Scientist: The target is the RNA polymerase sigma factor SigI from Eubacteriales, or possibly one domain of it. The site is mostly helical, and the binder is an 89-residue minibinder.

Target sequence: MIPGEEINLGNLNSLIERHMPFLIRTVSNFTGRYISVENDEEFSIGLLAFAEAVKRYEPDRGNFLSFAKLVMESRLKNYVEKKNAHMKEESLEALQETGIDFSQREDEENEETEKLHEEIIKYREELLLFDLTLEKLADTSPKHRDTRRTAVQTAETASRDPETVEETYRKRKLPVRKVARLGKVTEKVVKNSKTFILAVMIIFVREFTGLRYWIKGTR

Starting binder: SDETVDAYERAQEDYLNGRISFDEYFERQERAIERADVDQLRGLSILSFIGFVRYLAQNDPSPEEFRRAIRRAIENERLMPERRRELER

Here is the predicted structure of the unmutated complex.
Amino acid sequence: MIPGEEINLGNLNSLIERHMPFLIRTVSNFTGRYISVENDEEFSIGLLAFAEAVKRYEPDRGNFLSFAKLVMESRLKNYVEKKNAHMKEESLEALQETGIDFSQREDEENEETEKLHEEIIKYREELLLFDLTLEKLADTSPKHRDTRRTAVQTAETASRDPETVEETYRKRKLPVRKVARLGKVTEKVVKNSKTFILAVMIIFVREFTGLRYWIKGTR
Amino acid sequence: SDETVDAYERAQEDYLNGRISFDEYFERQERAIERADVDQLRGLSILSFIGFVRYLAQNDPSPEEFRRAIRRAIENERLMPERRRELER
Repeated sequence: MIPGEEINLGNLNSLIERHMPFLIRTVSNFTGRYISVENDEEFSIGLLAFAEAVKRYEPDRGNFLSFAKLVMESRLKNYVEKKNAHMKEESLEALQETGIDFSQREDEENEETEKLHEEIIKYREELLLFDLTLEKLADTSPKHRDTRRTAVQTAETASRDPETVEETYRKRKLPVRKVARLGKVTEKVVKNSKTFILAVMIIFVREFTGLRYWIKGTR
Repeated sequence: SDETVDAYERAQEDYLNGRISFDEYFERQERAIERADVDQLRGLSILSFIGFVRYLAQNDPSPEEFRRAIRRAIENERLMPERRRELER
């Protein structure tokens, strides 16, 4: 199963069997304990995340296992966090039944914080589809104010062109000439900021509205 | 003023080179935002994003640390619209 191919149960089962040591190692490293494949909730979470990774990434590319690990760890972290929040809530209910008021339900969880948290997790995953990391993004950011502003504007403009977006995702590379034409800048300008433009374009393509607000400073 | 943006950029460079902590970097961001005009605020938003990306790349924070850092970033971004309205009066 290669890019663009729909996954089926047979292909997925084969990939799971092939990568079973990786699955067990990843979940075991996360939990710090021995993993029983048949009766382990965390392993089941990791397995579902692996299946998601197979649907989103080319299993034969060199970064596949790095991508799968990132997705698995993210879903495991989310699971543990929700489980811990549920246990805290149940503990507060038990204490209230004894007549002791420990109700410290914060007025409400900050929905904006949770939205941005989820967007950044998804963004990191999307970047890795292009073999990009957060470190690479930070390292390639333009140092000059005007260059950064132009790069963001160019990325936004390119994100609105369906043909450019399709080519970018298919080739896993920014089409420099098309992007330069769309942004009304030279190819040299695009080449000099290529990685940064691609990374920012993904924010606009995926409609990560919280991250877009952050970058643009306006809604 | 150019001094406000330059102070922010120096803080980011200090952070990227390991000379100050993330918390100190964020504190300097808050001060720069409080002094910035409308055009400067737009430049600081992009720089704030880049600094946060660097924080994540270098630290791989726990979920709690991650959320705390996000809350600080949101607070800084909310200051930018309020500062803009004040400057346009």

Colleague: The structures and the effect of each change are inferred from a prediction model, so nothing here is measured. Each round is compared with the working design, the best binder so far.

Scientist: Are histidine in place of Phe49 and tyrosine in place of Arg54, in the binder's helix 3, likely to hurt the interaction?

Colleague: Yes, they are predicted to hurt it badly. Phe49 sits among the target's Leu137, Ile203, Trp214 and Ile215, while Arg54 forms a salt bridge with its Asp139. Polar histidine may suit that greasy pocket poorly, but the variant has no reliable pose, and either change could be responsible.

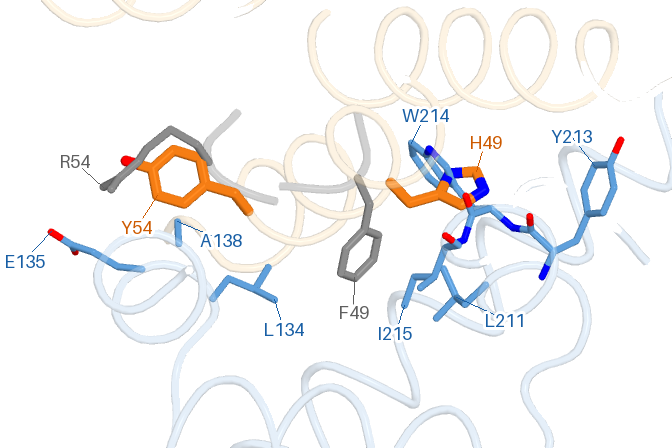
Histidine in place of Phe49 and tyrosine in place of Arg54, laid onto the earlier pose, with old side chains gray, new ones orange and target residues, including Ala138 and Trp214, blue. Dashes in these pictures mark polar contacts in a single prediction; the description keeps to bonds found in a majority of the models.

Scientist: Does leucine in place of Phe66, in helix 4, reduce the binder's hold?

Colleague: No, the predicted hold is about the same. Leucine keeps the contact with the target's His117 and gives up its Ile120, so the ring seems dispensable. The working design keeps Phe66.

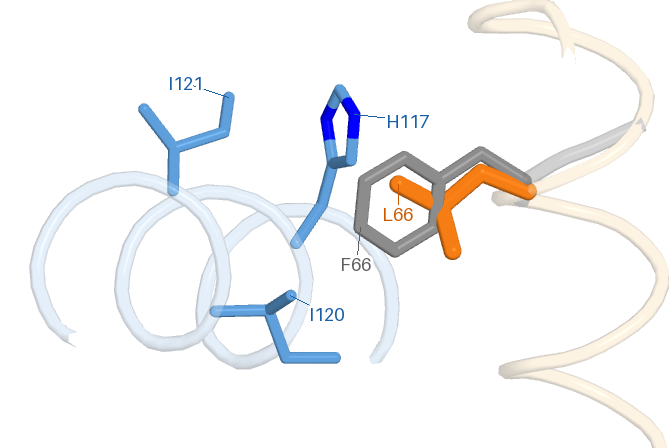
Leucine in place of Phe66, with target His117, Ile120 and Ile121.

Scientist: What is the effect of tyrosine in place of Ile70?

Colleague: Negative, by prediction. From helix 4, isoleucine rests against the target's Thr113, Leu116, His117 and Ile120. Tyrosine trades the last two for Trp214, and the binder's Phe52 also loses Ile120. The larger ring probably disturbs a close fit.

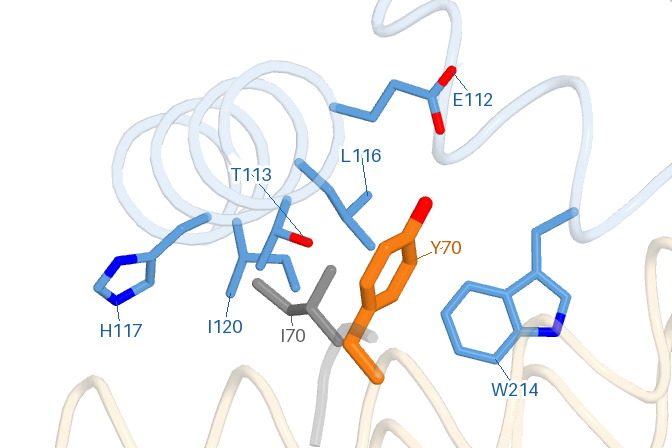
Tyrosine in place of Ile70, with target Thr113, Leu116, Ile120 and Trp214.

Scientist: Would leucine in place of Glu9, with glycine in place of Ala73, hurt the interaction?

Colleague: Yes, the modelled loss is large. Position 9, in helix 1, loses its salt bridge to target Arg148. In helix 4, glycine only grazes target Trp214, which alanine lies against, and the binder shifts. Glycine may also loosen the helix, though the two effects aren't separated.

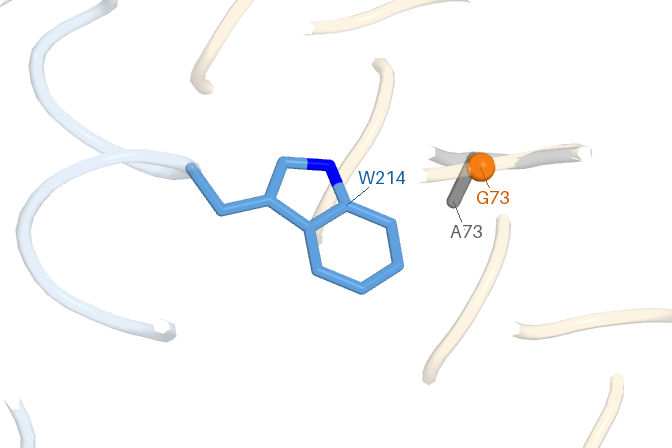
Glycine in place of Ala73, with target Trp214.

Scientist: Does phenylalanine in place of Asp6 weaken the hold?

Colleague: No, it is predicted to be essentially unaffected. Neither side chain at this helix 1 position touches the target steadily, and Asp6 stays.

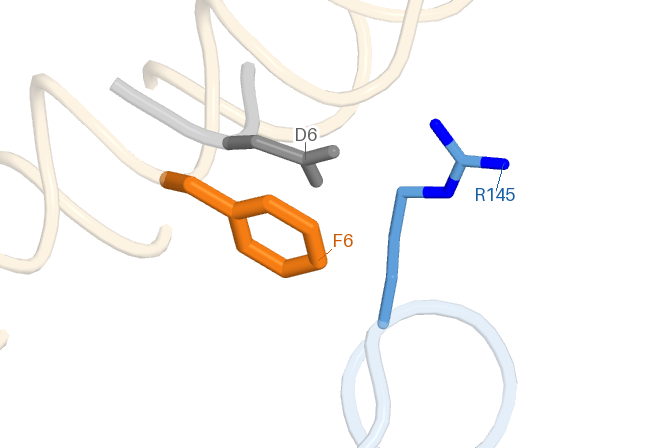
Phenylalanine in place of Asp6, with target Arg145.

Scientist: What is the effect of tyrosine in place of Glu9?

Colleague: Negative, in the model. The salt bridge to target Arg148 gives way to a glancing contact with its Lys143. This change comes alone, which suggests that the negative charge is useful there.

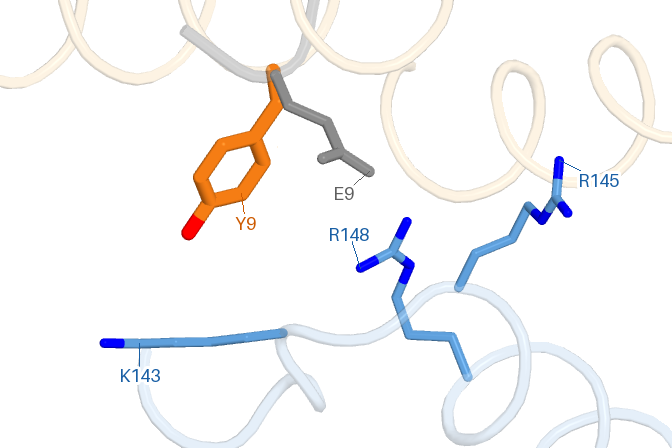
Tyrosine in place of Glu9, with target Lys143, Arg145 and Arg148.

Scientist: Is glutamine in place of Arg67 likely to hurt?

Colleague: Yes, weaker binding is expected. This helix 4 arginine pairs with the target's Glu81 and Glu114 and lies against its Thr113. Shorter, neutral glutamine hardly reaches them, so length and charge probably both count.

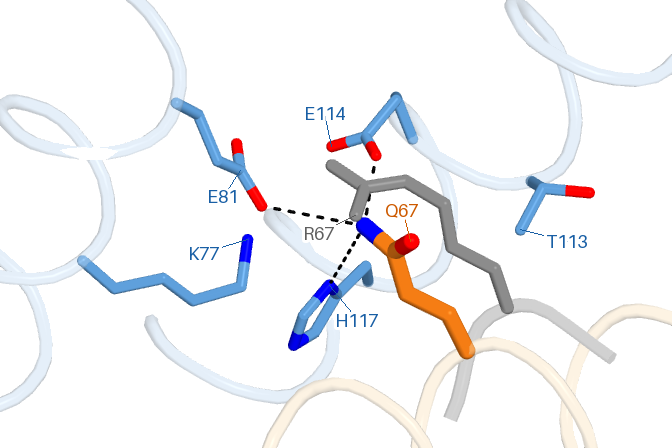
Glutamine in place of Arg67, with target Glu81, Thr113 and Glu114.

Scientist: Do tryptophan in place of Ile46 and tyrosine in place of Phe52 reduce the hold?

Colleague: Yes, the predicted hold falls sharply. In helix 3, Ile46 meets the target's Arg148, and Phe52 its Ile120 and Trp214. Extra bulk or a buried hydroxyl could interfere, but the variant's placement is too uncertain to tell.

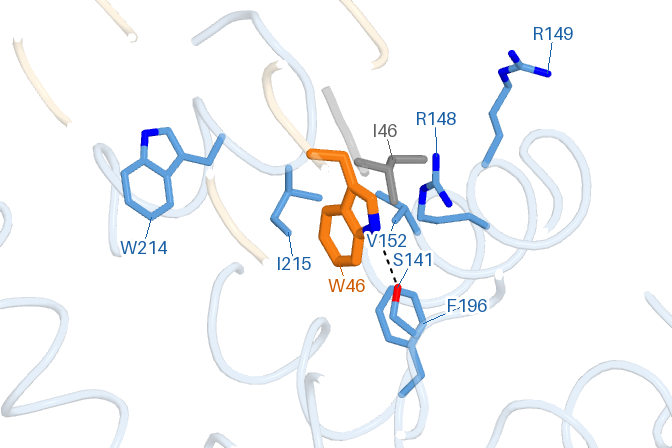
Tryptophan in place of Ile46, with target Arg148, Arg149 and Val152.

Scientist: How about lysine in place of Glu9 with tyrosine in place of Arg71?

Colleague: Negative, and strongly so in the prediction. Lysine puts a positive charge beside target Arg148, plausibly turning attraction into repulsion. In helix 4, position 71 exchanges its contact with target Thr113 for a hydrogen bond to Glu109, and its own effect is unclear.

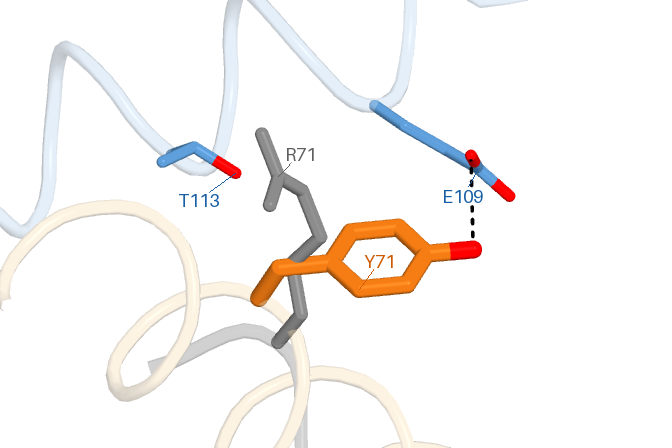
Tyrosine in place of Arg71, with target Glu109 and Thr113.

Scientist: Would asparagine in place of both Ala57 and Arg78 hurt the interaction?

Colleague: Yes, it is predicted to suffer. Asn57, in helix 3, adds hydrogen bonding to the target's backbone at Leu134 and Glu135. But position 78, in helix 4, loses its salt bridge to target Glu112, and the binder's Leu56 comes off Leu134. The losses seem to outweigh the gain.

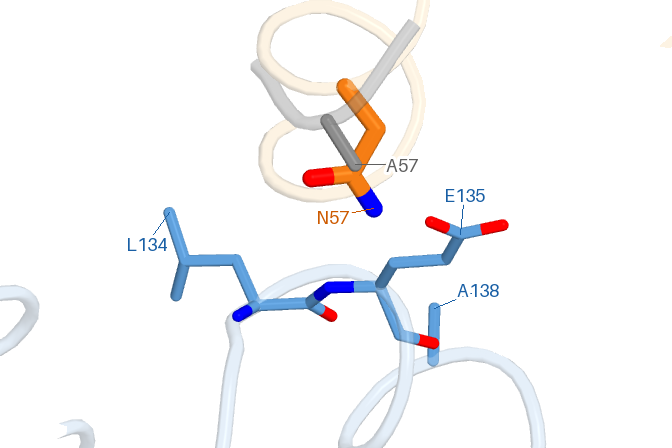
Asparagine in place of Ala57, with target Leu134, Glu135 and Ala138.

Scientist: Do tryptophan in place of Asp6 and methionine in place of Phe49 loosen the hold?

Colleague: Yes, the computed hold is far weaker, and no dependable pose emerges. Since position 6 tolerates phenylalanine, I suspect that flexible methionine cannot replace the ring in the target's pocket, though this round doesn't isolate it.

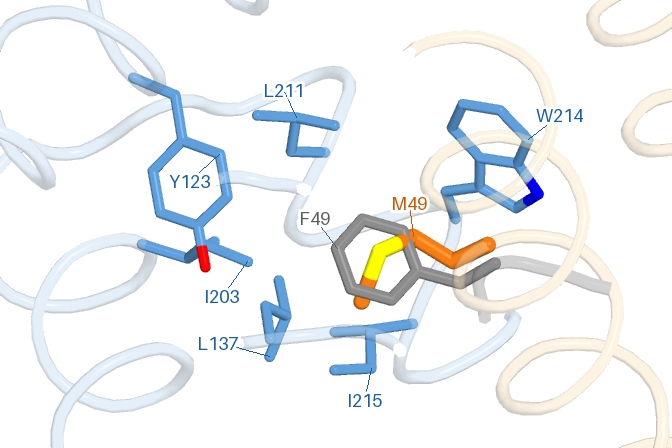
Methionine in place of Phe49, with target Leu137, Ile203, Trp214 and Ile215.

Scientist: What is the effect of tyrosine in place of Phe49 with leucine in place of Arg71?

Colleague: Strongly negative, as modelled. Leucine still touches target Thr113, and tyrosine hydrogen-bonds to target Tyr123, but the binder moves and its Arg67 loses the salt bridge to target Glu81. Making room for the hydroxyl may displace the rest of the interface. The starting binder remains the working design.

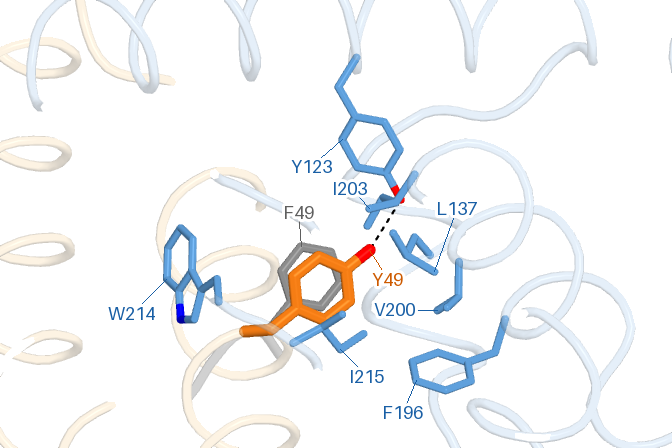
Tyrosine in place of Phe49, the old binder laid onto the new pose, with target Tyr123, Phe196 and Trp214.

Scientist: Is aspartate in place of Gly43 likely to hurt?

Colleague: No, it is predicted to help, and it enters the working design. Glycine at this helix 3 position makes no lasting contact, whereas aspartate forms salt bridges with the target's Arg145 and Arg149. The binder's Asp2 also pairs with Arg145. Matching that basic patch is the likely benefit.

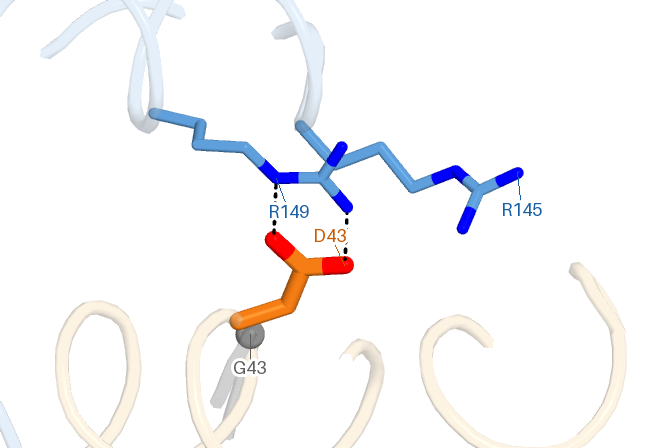
Aspartate in place of Gly43, with target Arg145 and Arg149.

Scientist: Do alanine in place of Ser45 and glutamate in place of Ile46 reduce the hold?

Colleague: No, the predicted hold hardly moves, and neither is kept. Position 45 only skims the target from Trp214 to Gly217 either way. Glu46 adds salt bridges to target Arg148 and Arg149, but the binder's Glu9 loses its own to Arg148, so one acid may simply replace another.

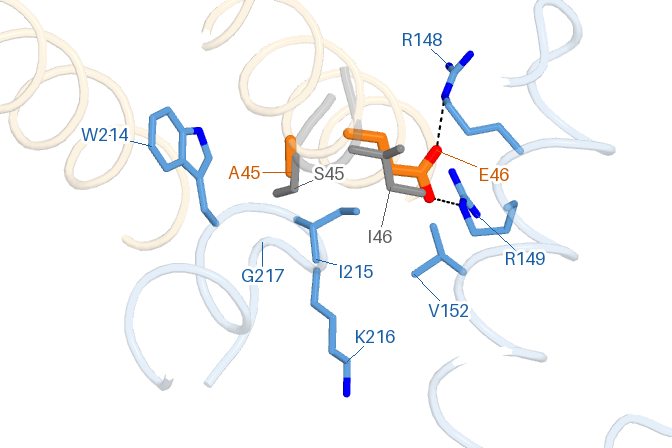
Glutamate in place of Ile46 and alanine in place of Ser45, with target Arg148, Arg149 and Trp214.

Scientist: What does tyrosine in place of Phe66 do to binding?

Colleague: Neutral is the prediction. Both rings lie against the target's His117 and Ile120, so this position again looks tolerant. Phe66 stays.

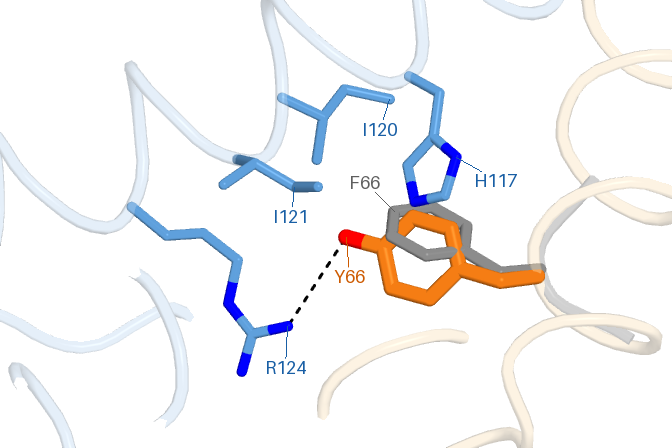
Tyrosine in place of Phe66, with target His117, Ile120 and Arg124.

Scientist: Would leucine in place of Ile50 and histidine in place of Pro81 hurt the interaction?

Colleague: No, predicted binding improves, and both are carried forward. In helix 3, leucine keeps the target's Ser141 and Phe196 but drops its Arg148. In helix 4, histidine only brushes target Tyr213, where proline sits closer. These contacts don't explain the gain. Both new residues favor helices more than the old ones, which might help, but neither can be credited alone.

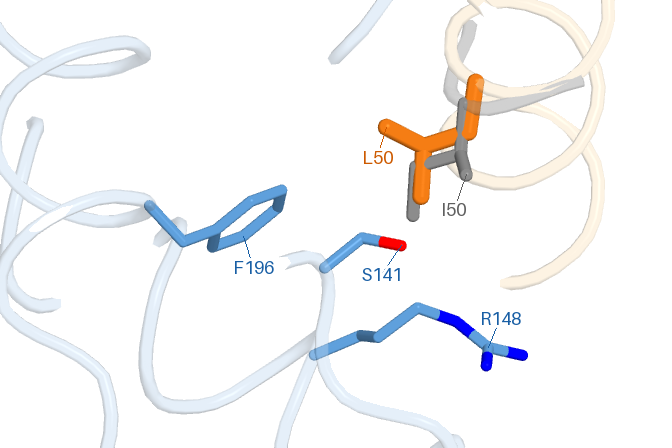
Leucine in place of Ile50, with target Ser141, Arg148 and Phe196.

Scientist: Do phenylalanine in place of Arg67 and asparagine in place of Ile70 weaken the hold?

Colleague: Yes, the expected hold is greatly reduced. Phenylalanine cannot keep the salt bridges to target Glu81 and Glu114. Asparagine hydrogen-bonds to the backbone of target Thr113 but loses His117 and Ile120. Both losses echo earlier single changes, so both probably contribute.

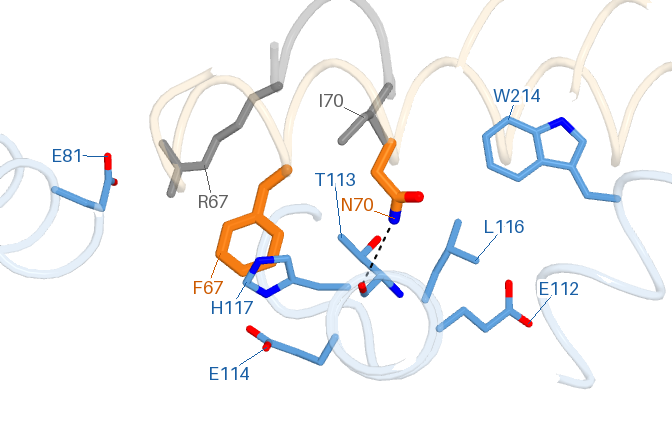
Asparagine in place of Ile70 and phenylalanine in place of Arg67, with target Glu81, Thr113, Glu114 and Leu116.

Scientist: What is the effect of proline in place of Glu9 with phenylalanine in place of Leu56?

Colleague: Very negative, by prediction. Proline removes the salt bridge to target Arg148 and may distort helix 1, where the binder's Val5 loses target Arg145. Phe56, in helix 3, keeps target Leu134 and adds Arg124, but its share in the outcome is unknown.

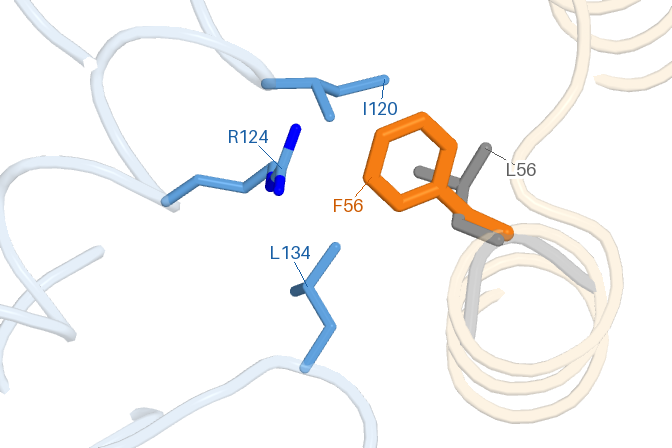
Phenylalanine in place of Leu56, with target Ile120, Arg124 and Leu134.

Scientist: Which design is best overall?

Colleague: The one with aspartate in place of Gly43, leucine in place of Ile50 and histidine in place of Pro81. It is predicted to bind far better than the starting binder, with a confidently modelled interface.

Final sequence: SDETVDAYERAQEDYLNGRISFDEYFERQERAIERADVDQLRDLSILSFLGFVRYLAQNDPSPEEFRRAIRRAIENERLMHERRRELER

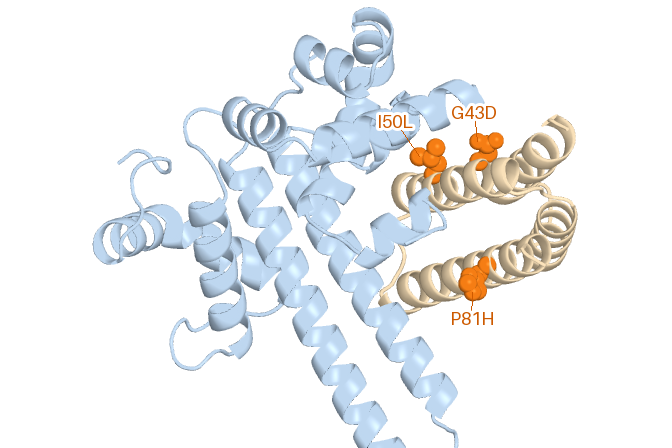
The final complex, with the target pale blue, the binder pale orange and the changed side chains as orange spheres.

Scientist: So what does this target want from a binder?

Colleague: The predictions favor a closely fitted hydrophobic center on helices 3 and 4. The binder's Phe49 fills the pocket beside target Trp214, its Phe52 and Ala73 lie against that tryptophan, and its Ile70 meets target Leu116 and Ile120. Position 66 accepts leucine or tyrosine too, and Leu50 and His81 are favored as a pair.

Around that center they favor complementary charges: the binder's acidic Glu9 and Asp43 facing target Arg145, Arg148 and Arg149, and its Arg67, perhaps also Arg78, facing the target's glutamates. They argue against removing those charges or putting tyrosine or asparagine at position 70. Replacing Phe49 also looks risky, although that evidence comes only from paired changes. A new hydrogen bond is no assurance of better predicted binding when packing or salt bridges are lost along with it.